Scientist: What is the target here, and what is the starting antibody?

Colleague: The target is bacterial holo-[acyl-carrier-protein] synthase, the enzyme that attaches the phosphopantetheine arm to acyl carrier protein. The binder is an antibody Fv, with heavy chain HC and light chain LC, each numbered sequentially from its first residue.

Target sequence: MISGHVIGLGCDLCDIARVRGVWERQGDRFLEYTFTPGERAYCLGMRDPVPFLAARFAAKEAVAKAFGTGIGAELGWKSIEVYHGERGEPLVRLDTQGLALLAARGAKGVLLTLSHTDAMAMAVAALVMDPRNQSLV
Starting Fv, HC then LC: VH: EVKLVESGGGLVKPGGSLKLSCTASGITSNYDVVSWVRQIPEKRLEWVASISPSSKLFYPDSVKGRFTISRDNVRNILYLQMSSLRSEDTALYYCARGSDFEYWGQGTLVTVSS VL: DIVMTQAAFSNPVTLGTSASISCRSTKSVLEDGGIQLLYWYLQKPGQSPQLLIYQATTRASGVPDRFSSSGSGTDFTLRISRVEAEDVGVYYCAQSNDSTRTFGGGTKLEIK

Backbone model:
């Protein structure tokens, strides 16, 4: 059960064909630049990895938008890892920089949802603050 | 360590054909871009072909329709089939591995002359 | 096609000092996600080219940290601090945007 106040929101649409083009041109260097080892292992286990790579690309953009930073020095591509819970739900793991940024925003976690068609991947991310810790006037 | 060794170069008449090979050892990934790059006698480097992880083929206009890149992923061999050769195709031909050309062979010389 | 332009020669440098080599492209080499598809290579006399820098600023494995690259979009500079005798050769920039790959004409580094 999700509980708390949303203090940041981001979404991203990612053209699967565009991610396919980058992967065709750049191969392993694109994967190394953009995805964690865990994400690469998961996606490359699929018959066609590209829709799954595109979903993670969208997820990283959405999370960065929810923080308000975008992808950059404070929060890089590999600072954000998409993985799965026991029910197959998408989850977000942050590196040390990402966790510091989360704490600085007063958030307890990042929620993520994914959707796709044959052509597009979409992600929505939300930063959630625990309402029990909120001081309001 | 990745090593690349080209072979198949030689002297050929204009209009002729030649097939180059590049053997690779020490390969740890099947998701690399693999390419041919030539160096013209005046020391210009020119990319001439690439094959993507999913075997999509890329060529510049200067060789499109005349050159065909292919590979054998089981044997780790890259090929360049050249046809309708011209004097301007005379060059040292390198194979290169990675989208950034991280690894290069020593090259094989192709001379196109009457 | 994206044309990559370099001067044919650098100013000769004294061993132990810095050198800079410029590269300009006719179009941006920026890819989605902020990846700059610009590369630097060194070809030492009698050798194959070797990768120095990829993705505009990342040093290839085994390349000393005295090599660095800066710039964005269309204008890039390779900087070599503490130039050594073994740095002599021709430096090429290259790009891989838009399914094509093009090289600059090369810049020869000379030691005084």
């Amino acid at each position: 059960m999700i509980s708390g106040h949303v203090i940041g929101l981001g979404c991203d649409l990612c053209d699967i064909a565009r991610v396919r083009g980058v992967w065709e041109r750049q191969g392993d260097r694109f994967l190394e630049y953009t995805f964690t080892p865990g994400e690469r292992a998961y996606c490359l286990g699929m018959r066609d990895p590209v829709p799954f790579l595109a979903a993670r690309f969208a997820a990283k953009e959405a999370v960065a938008k929810a923080f308000g930073t975008g992808i950059g020095a404070e929060l890089g591509w590999k600072s954000i890892e998409v993985y799965h819970g026991e029910r197959g739900e998408p989850l977000v793991r942050l590196d040390t920089q990402g966790l510091a940024l989360l704490a600085a925003r007063g958030a307890k976690g990042v929620l993520l949802t994914l959707s796709h068609t044959d052509a597009m991947a979409m992600a929505v991310a939300a930063l959630v603050m625990d309402p029990r810790n909120q001081s309001l006037v | 360590e990745v090593k690349l060794v080209e072979s198949g170069g030689g002297l050929v008449k204009p209009g002729g054909s030649l097939k180059l090979s590049c053997t690779a050892s020490g390969i740890t990934s099947n998701y690399d871009v693999v390419s041919w790059v030539r160096q013209i006698p005046e020391k210009r480097l020119e990319w001439v072909a690439s094959i993507s992880p999913s075997s999509k083929l890329f060529y510049p206009d200067s060789v499109k329709g005349r050159f065909t890149i292919s590979r054998d992923n089981v044997r780790n061999i890259l090929y360049l089939q050249m046809s309708s050769l011209r004097s301007e195709d005379t060059a040292l031909y390198y194979c290169a591995r990675g989208s950034d050309f991280e690894y290069w062979g020593q090259g094989t010389l192709v001379t196109v002359s009457s | 096609d994206i044309v990559m332009t370099q001067a044919a020669f650098s100013n000769p440098v004294t061993l132990g000092t810095s050198a800079s080599i410029s590269c300009r492209s006719t179009k941006s080499v920026l890819e989605d996600g902020g990846i700059q598809l610009l590369y630097w290579y060194l070809q030492k006399p009698g050798q194959s080219p070797q990768l120095l820098i990829y993705q505009a600023t990342t040093r290839a494995s085994g390349v000393p940290d005295r090599f660095s690259s800066s710039g964005s979009g269309t204008d890039f500079t390779l900087r070599i601090s503490r130039v050594e005798a073994e740095d002599v050769g021709v430096y090429y920039c290259a790009q891989s945007n838009d399914s094509t790959r093009t090289f600059g004409g090369g810049t020869k580094l000379e030691i005084k």

Scientist: Are the effects we'll discuss measured?

Colleague: No. Every structure and every binding effect here is a computer prediction, and none has been tested in the laboratory.

Scientist: What does the site look like?

Colleague: It is mostly helical, with G27 in a loop. Target W23, E24, Q26, D28 and R29 mainly face HC, while R18, V22, R25, F30, Y33, F57 and W77 lie towards LC. So it mixes basic, acidic and greasy patches. In the starting model, HC D100 and E102 form salt bridges with target R29, and LC E31 and D32 pair with target R25 and R18.

Scientist: Start with CDR-H1. HC V33 rests against target Q26. What does V33→N do?

Colleague: It is predicted to impair binding, so the starting design remains the parent. N33 has no lasting contact with the target, and the pose shifts. HC S99 also loses its hydrogen bonds to target Q26. Probably the polar amide is a poor replacement for valine's greasy surface.

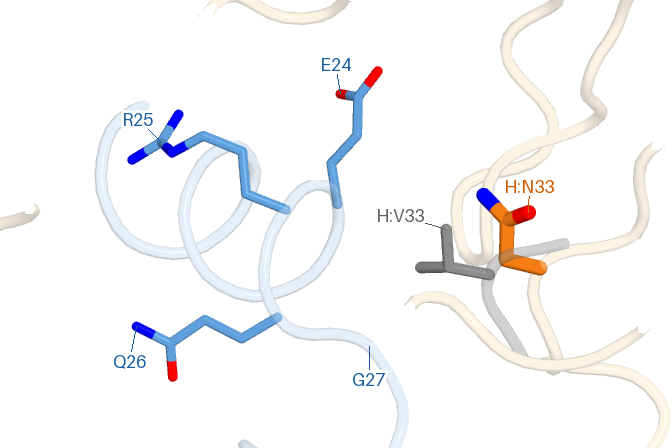
HC V33→N in close-up, with the old side chain gray, the new one orange and target residues E24, R25, Q26 and G27 blue. Each close-up shows one of several predicted models, with close polar atoms joined by dashes; some don't hold up in repeat predictions, and the text doesn't count them.

Scientist: Next, CDR-H2 of the same parent. HC P53 sits against target W23 and E24. What about P53→N?

Colleague: No clear change is predicted, and the parent stands. N53 makes only slight contact with target W23 and E24, and some neighboring HC contacts with E24 and Q26 disappear. Those losses would suggest a penalty, so the contacts don't explain the neutral result.

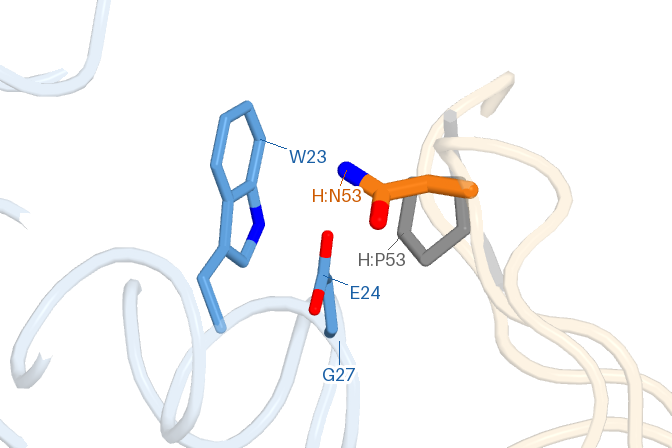
HC P53→N in close-up, with target residues W23, E24 and G27.

Scientist: Now the light chain. LC L37, in CDR-L1, lies against target Q26. Does L37→Y matter?

Colleague: It is computed to be neutral, so it isn't carried forward. Y37 still covers target Q26. LC N97 gains a backbone hydrogen bond to target R25, while HC S99 loses one to Q26. Tyrosine's broad ring probably preserves the contact that leucine made.

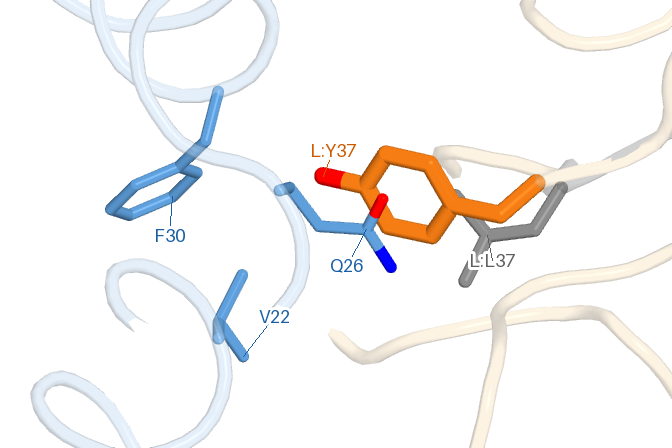
LC L37→Y in close-up, with target residues V22, Q26 and F30.

Scientist: Also in CDR-L1, LC G33 has no side chain, only a backbone hydrogen bond to target W77. What happens with G33→L?

Colleague: This substitution is computed to be favorable, and the mutant becomes the new parent. The bond to target W77 goes, but L33 now reaches target V22, F30 and F57. A greasy side chain meeting a greasy patch is the likely reason. Some HC contacts with target E24 and Q26 are lost, so the gain isn't free.

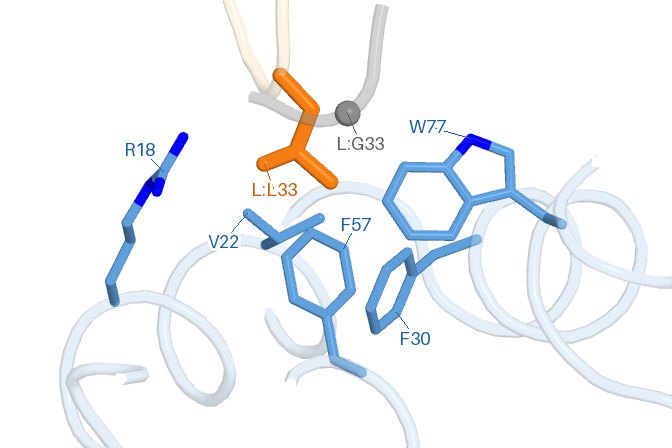
LC G33→L in close-up, with target residues R18, V22, F30, F57 and W77.

Scientist: With L33 in place, look at CDR-L3. LC R101 bonded to the backbone of target R25 in the starting model. Does it still, and what does R101→Y do?

Colleague: The substitution is predicted to improve binding, and the parent now carries L33 and Y101. R101 had already lost its lasting target contact in the L33 parent, and Y101 only grazes target R25. The contacts explain little. Removing a positive charge near a target arginine may help.

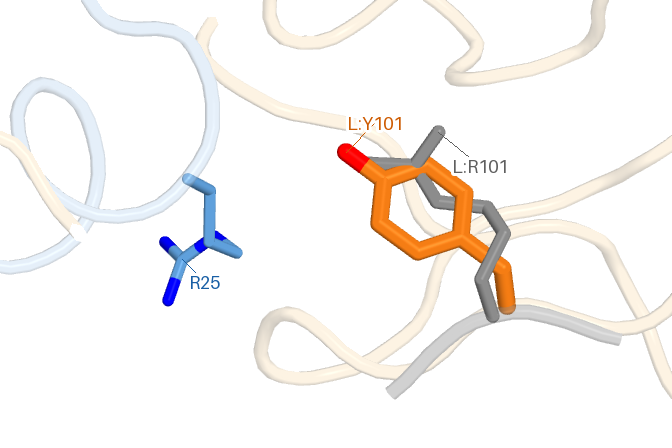
LC R101→Y in close-up, with target residue R25.

Scientist: Back to LC L37, now in this parent. How does L37→N fare?

Colleague: It is predicted to destabilize the complex, so L37 stays. N37 trades leucine's contact with target Q26 for a hydrogen bond to the same residue. Nearby, LC D32 switches its salt bridge from target R25 to R18 and leaves V22, while LC E31 takes over R25. Since tyrosine was tolerated here, the likely problem is the loss of bulky, greasy surface.

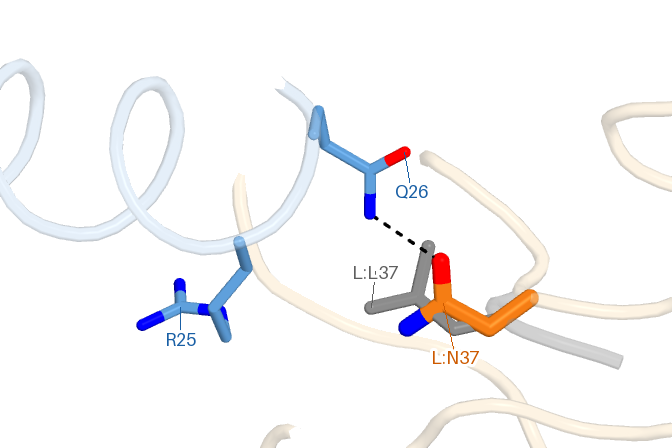
LC L37→N in close-up, with target residues R25 and Q26.

Scientist: If a greasy residue suits LC position 33, would an aromatic one do more? Consider L33→F.

Colleague: It is computed to make no real difference, so leucine is retained. F33 keeps target V22 and F57, gives up F30 and touches R18. Both side chains are hydrophobic and cover much of the same patch, which probably explains the tie.

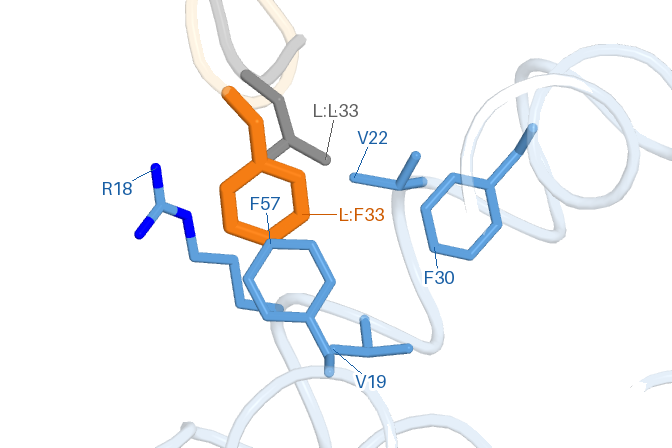
LC L33→F in close-up, with target residues R18, V19, V22, F30 and F57.

Scientist: Now CDR-H3. HC S99 is small and hydrogen-bonds to the backbone of target Q26. What about S99→R?

Colleague: It is predicted to impair binding severely, and the parent is unchanged. The model doesn't place this mutant reliably, so its contacts can't be interpreted. A plausible reason is that a long, positively charged side chain suits neither the space serine fills nor the nearby target arginines.

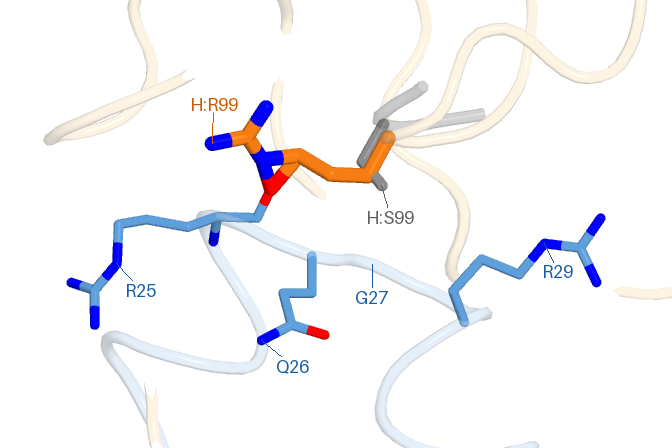
HC S99→R in close-up, with target residues R25, Q26, G27 and R29.

Scientist: HC S29, in CDR-H1, hydrogen-bonds to target D28. Does S29→N keep that useful?

Colleague: The substitution is predicted to be neutral, and S29 remains. N29 only grazes target D28, and the hydrogen bond is gone. That bond seems to contribute little to the prediction.

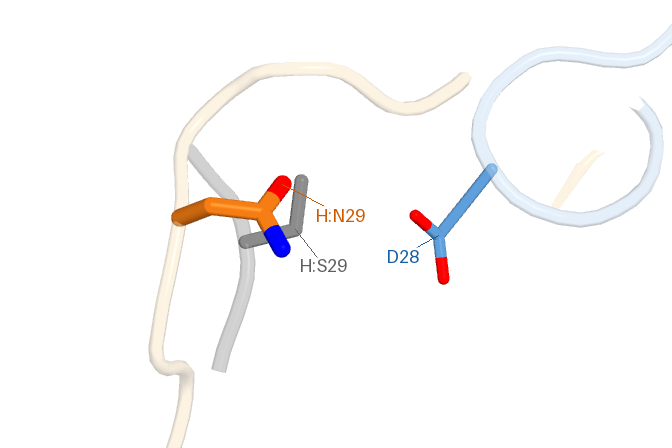
HC S29→N in close-up, with target residue D28.

Scientist: Then try something much larger at the same place: S29→Y.

Colleague: Again, no clear effect on binding is predicted, so the parent holds. Y29 makes no lasting target contact. HC D32 gains contact with target G27, while LC L33 loses F30. The added ring apparently finds nothing to rest on.

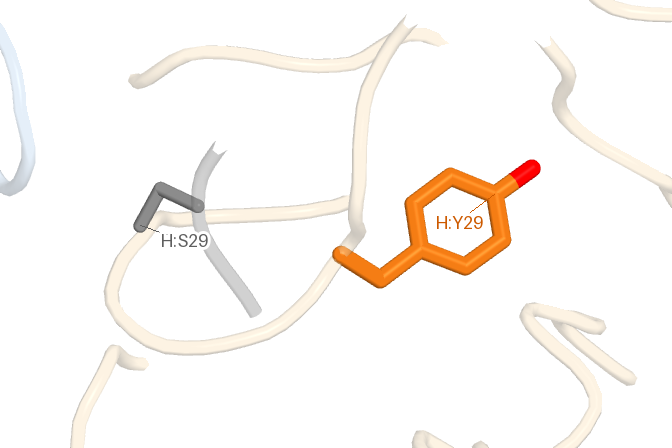
HC S29→Y in close-up, with the old binder laid onto the new pose and no target residue near enough to be drawn.

Scientist: And S29→T, which keeps the hydroxyl?

Colleague: That one is computed to be neutral too, and serine stays. T29 doesn't hold target D28 either. LC D32 gains contact with target R25, and LC Y54 loses its hydrogen bond to R29. With three different side chains tolerated, position 29 looks permissive.

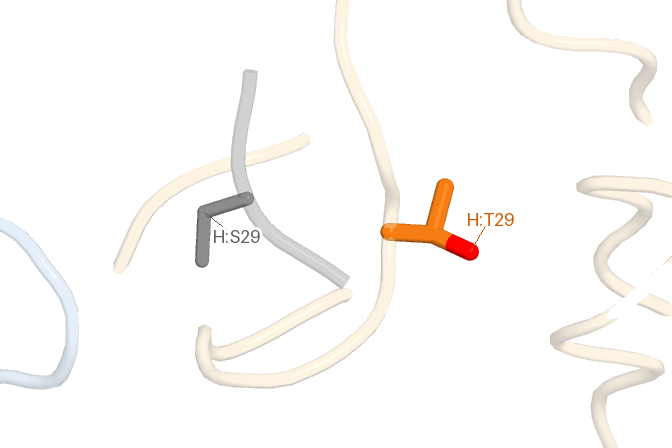
HC S29→T in close-up, with the old binder laid onto the new pose and no target residue near enough to be drawn.

Scientist: HC D100, in CDR-H3, forms a salt bridge with target R29. Could an aromatic ring replace it, as in D100→Y?

Colleague: This is predicted to destabilize the complex strongly, so D100 stays. Y100 still touches target R29 and gains a hydrogen bond to Q26, but the salt bridge is lost. LC Y54 also lets go of R29. The missing negative charge is the likeliest cause.

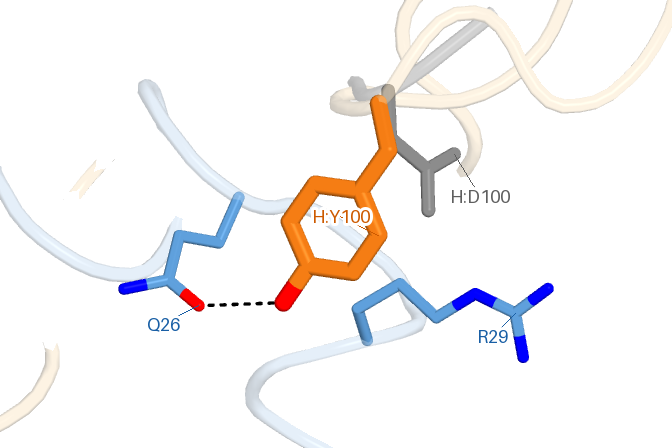
HC D100→Y in close-up, with target residues Q26 and R29.

Scientist: The light chain has an acid too. In this parent, LC D32 pairs with target R25, bonds to Q26 and touches V22. What does D32→H do?

Colleague: It is computed to be unfavorable, and the aspartate is kept. H32 loses all three contacts and lies against target R18 instead. Histidine can't supply the negative charge that a basic patch favors, which probably accounts for the drop.

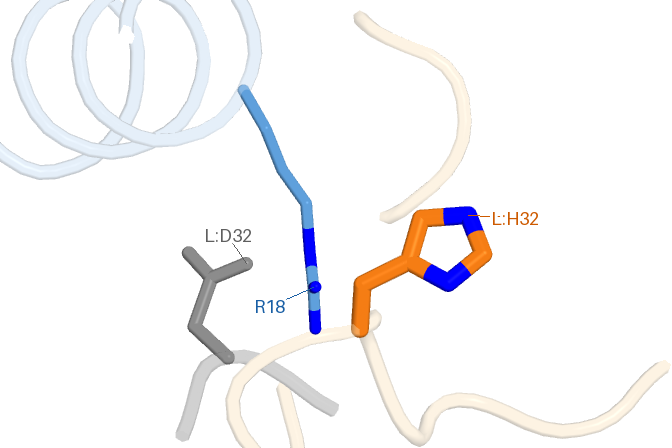
LC D32→H in close-up, with the old binder laid onto the new pose and target residue R18.

Scientist: In CDR-H2, HC S54 hydrogen-bonds to target E24. An arginine could pair with that acid. Does S54→R help?

Colleague: No, it is predicted to impair binding, and S54 remains. R54 does form salt bridges with target E24 and D48, and it touches W23. It also sits near target R20, another positive charge. That repulsion may contribute, but the contacts alone don't explain why the new salt bridges fail to pay off.

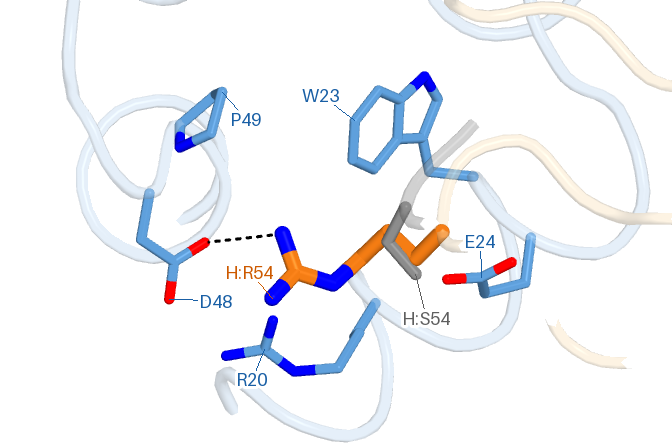
HC S54→R in close-up, with target residues R20, W23, E24, D48 and P49.

Scientist: Return to HC D100. Would D100→H do any better than tyrosine?

Colleague: It is also predicted to impair binding severely, so the parent stands. H100 keeps contact with target R29 but not the salt bridge, and HC D32 loses its hydrogen bond to the D28 backbone. Like tyrosine, histidine can touch the arginine without offering it a negative charge.

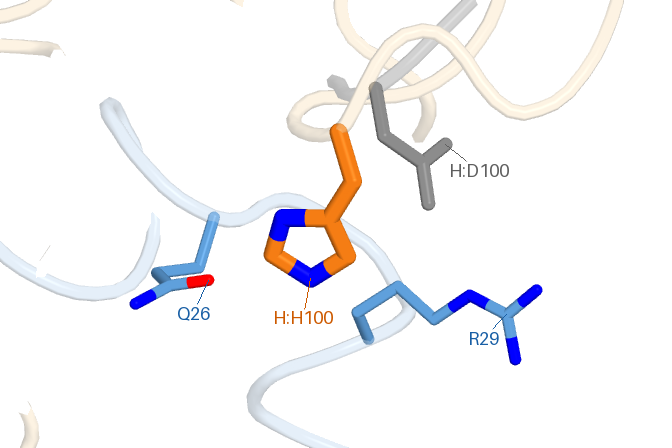
HC D100→H in close-up, with target residues Q26 and R29.

Scientist: HC D32, in CDR-H1, is an acid beside an acid, target D28, yet it bonds to that residue's backbone. What if the side chain goes, with D32→G?

Colleague: Predicted binding is essentially unchanged, and D32 stays. G32 barely meets target D28, while HC Y31 gains a hydrogen bond to the L44 backbone. Losing a hydrogen bond and relieving a like-charge clash may roughly cancel.

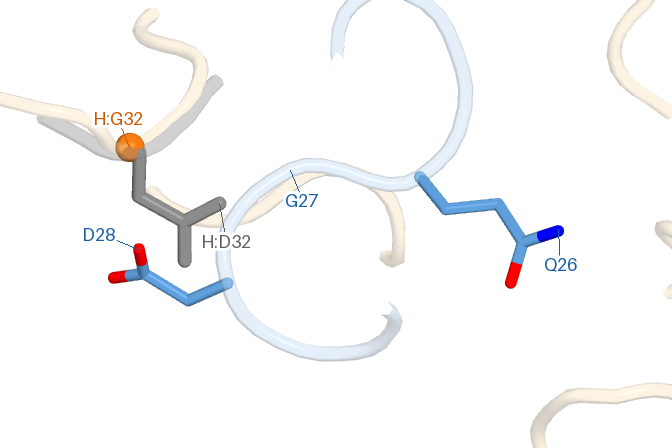
HC D32→G in close-up, with target residues Q26, G27 and D28.

Scientist: Last question on CDR-H2: HC S52 contacts and hydrogen-bonds to target E24. What does S52→G do?

Colleague: It is predicted to stabilize the complex, so the mutant becomes the parent. G52 itself hardly contacts target E24. Instead, HC K56 gains a backbone hydrogen bond to E24 and, like HC F58, lies against it. The smaller residue may let these neighbors come closer.

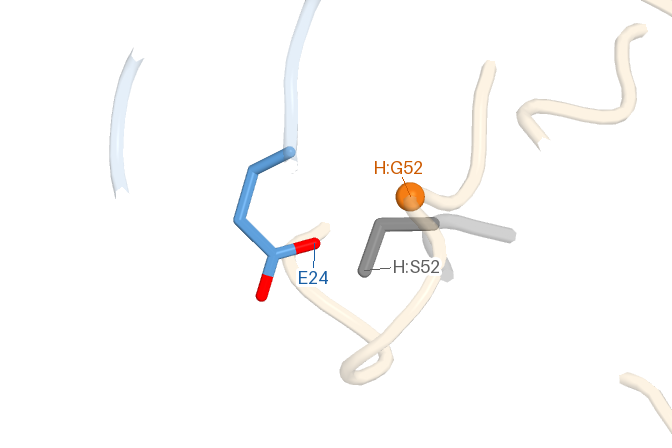
HC S52→G in close-up, with target residue E24.

Scientist: So which design is best overall?

Colleague: The one carrying LC G33→L, LC R101→Y and HC S52→G. It is predicted to bind far better than the starting design, and its modelled interface is confident.

Final Fv, HC then LC: VH: EVKLVESGGGLVKPGGSLKLSCTASGITSNYDVVSWVRQIPEKRLEWVASIGPSSKLFYPDSVKGRFTISRDNVRNILYLQMSSLRSEDTALYYCARGSDFEYWGQGTLVTVSS VL: DIVMTQAAFSNPVTLGTSASISCRSTKSVLEDLGIQLLYWYLQKPGQSPQLLIYQATTRASGVPDRFSSSGSGTDFTLRISRVEAEDVGVYYCAQSNDSTYTFGGGTKLEIK

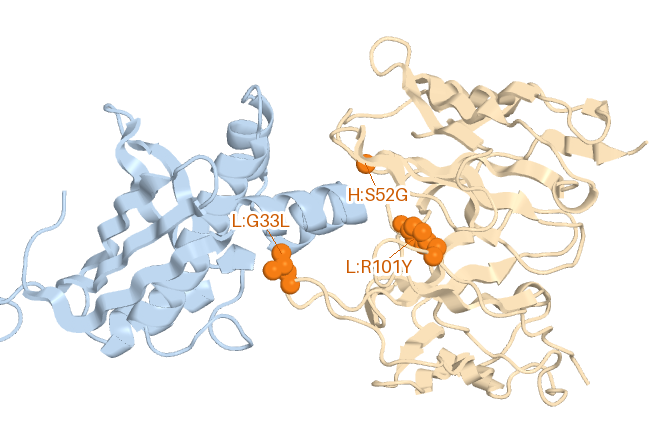
The whole final complex, with the target pale blue, the binder pale orange and the side chains that differ from the start as orange spheres.

Scientist: What does this target want from a binder?

Colleague: The predictions favor negative charge facing its arginines. HC position 100 needs an acid for target R29, since tyrosine and histidine both fail badly there. LC D32 serves target R25, and histidine is a poor substitute. HC E102 also pairs with R29, though no substitution tests it.

The greasy patch of target V22, F30 and F57 favors a hydrophobic side chain at LC position 33, where leucine and phenylalanine score alike. Around target Q26, keep valine at HC 33 rather than asparagine, and leucine or tyrosine at LC 37, again not asparagine.

Near target E24, glycine is favored at HC 52, and serine beats arginine at HC 54. HC 99 should also avoid arginine; serine is the only small residue seen there. Tyrosine is preferred over arginine at LC 101, for reasons that remain unclear.

HC 29, 32 and 53 tolerate the changes tried, so they are weaker places to seek gains. The broader caution is that a new contact, even a salt bridge, doesn't guarantee better predicted binding.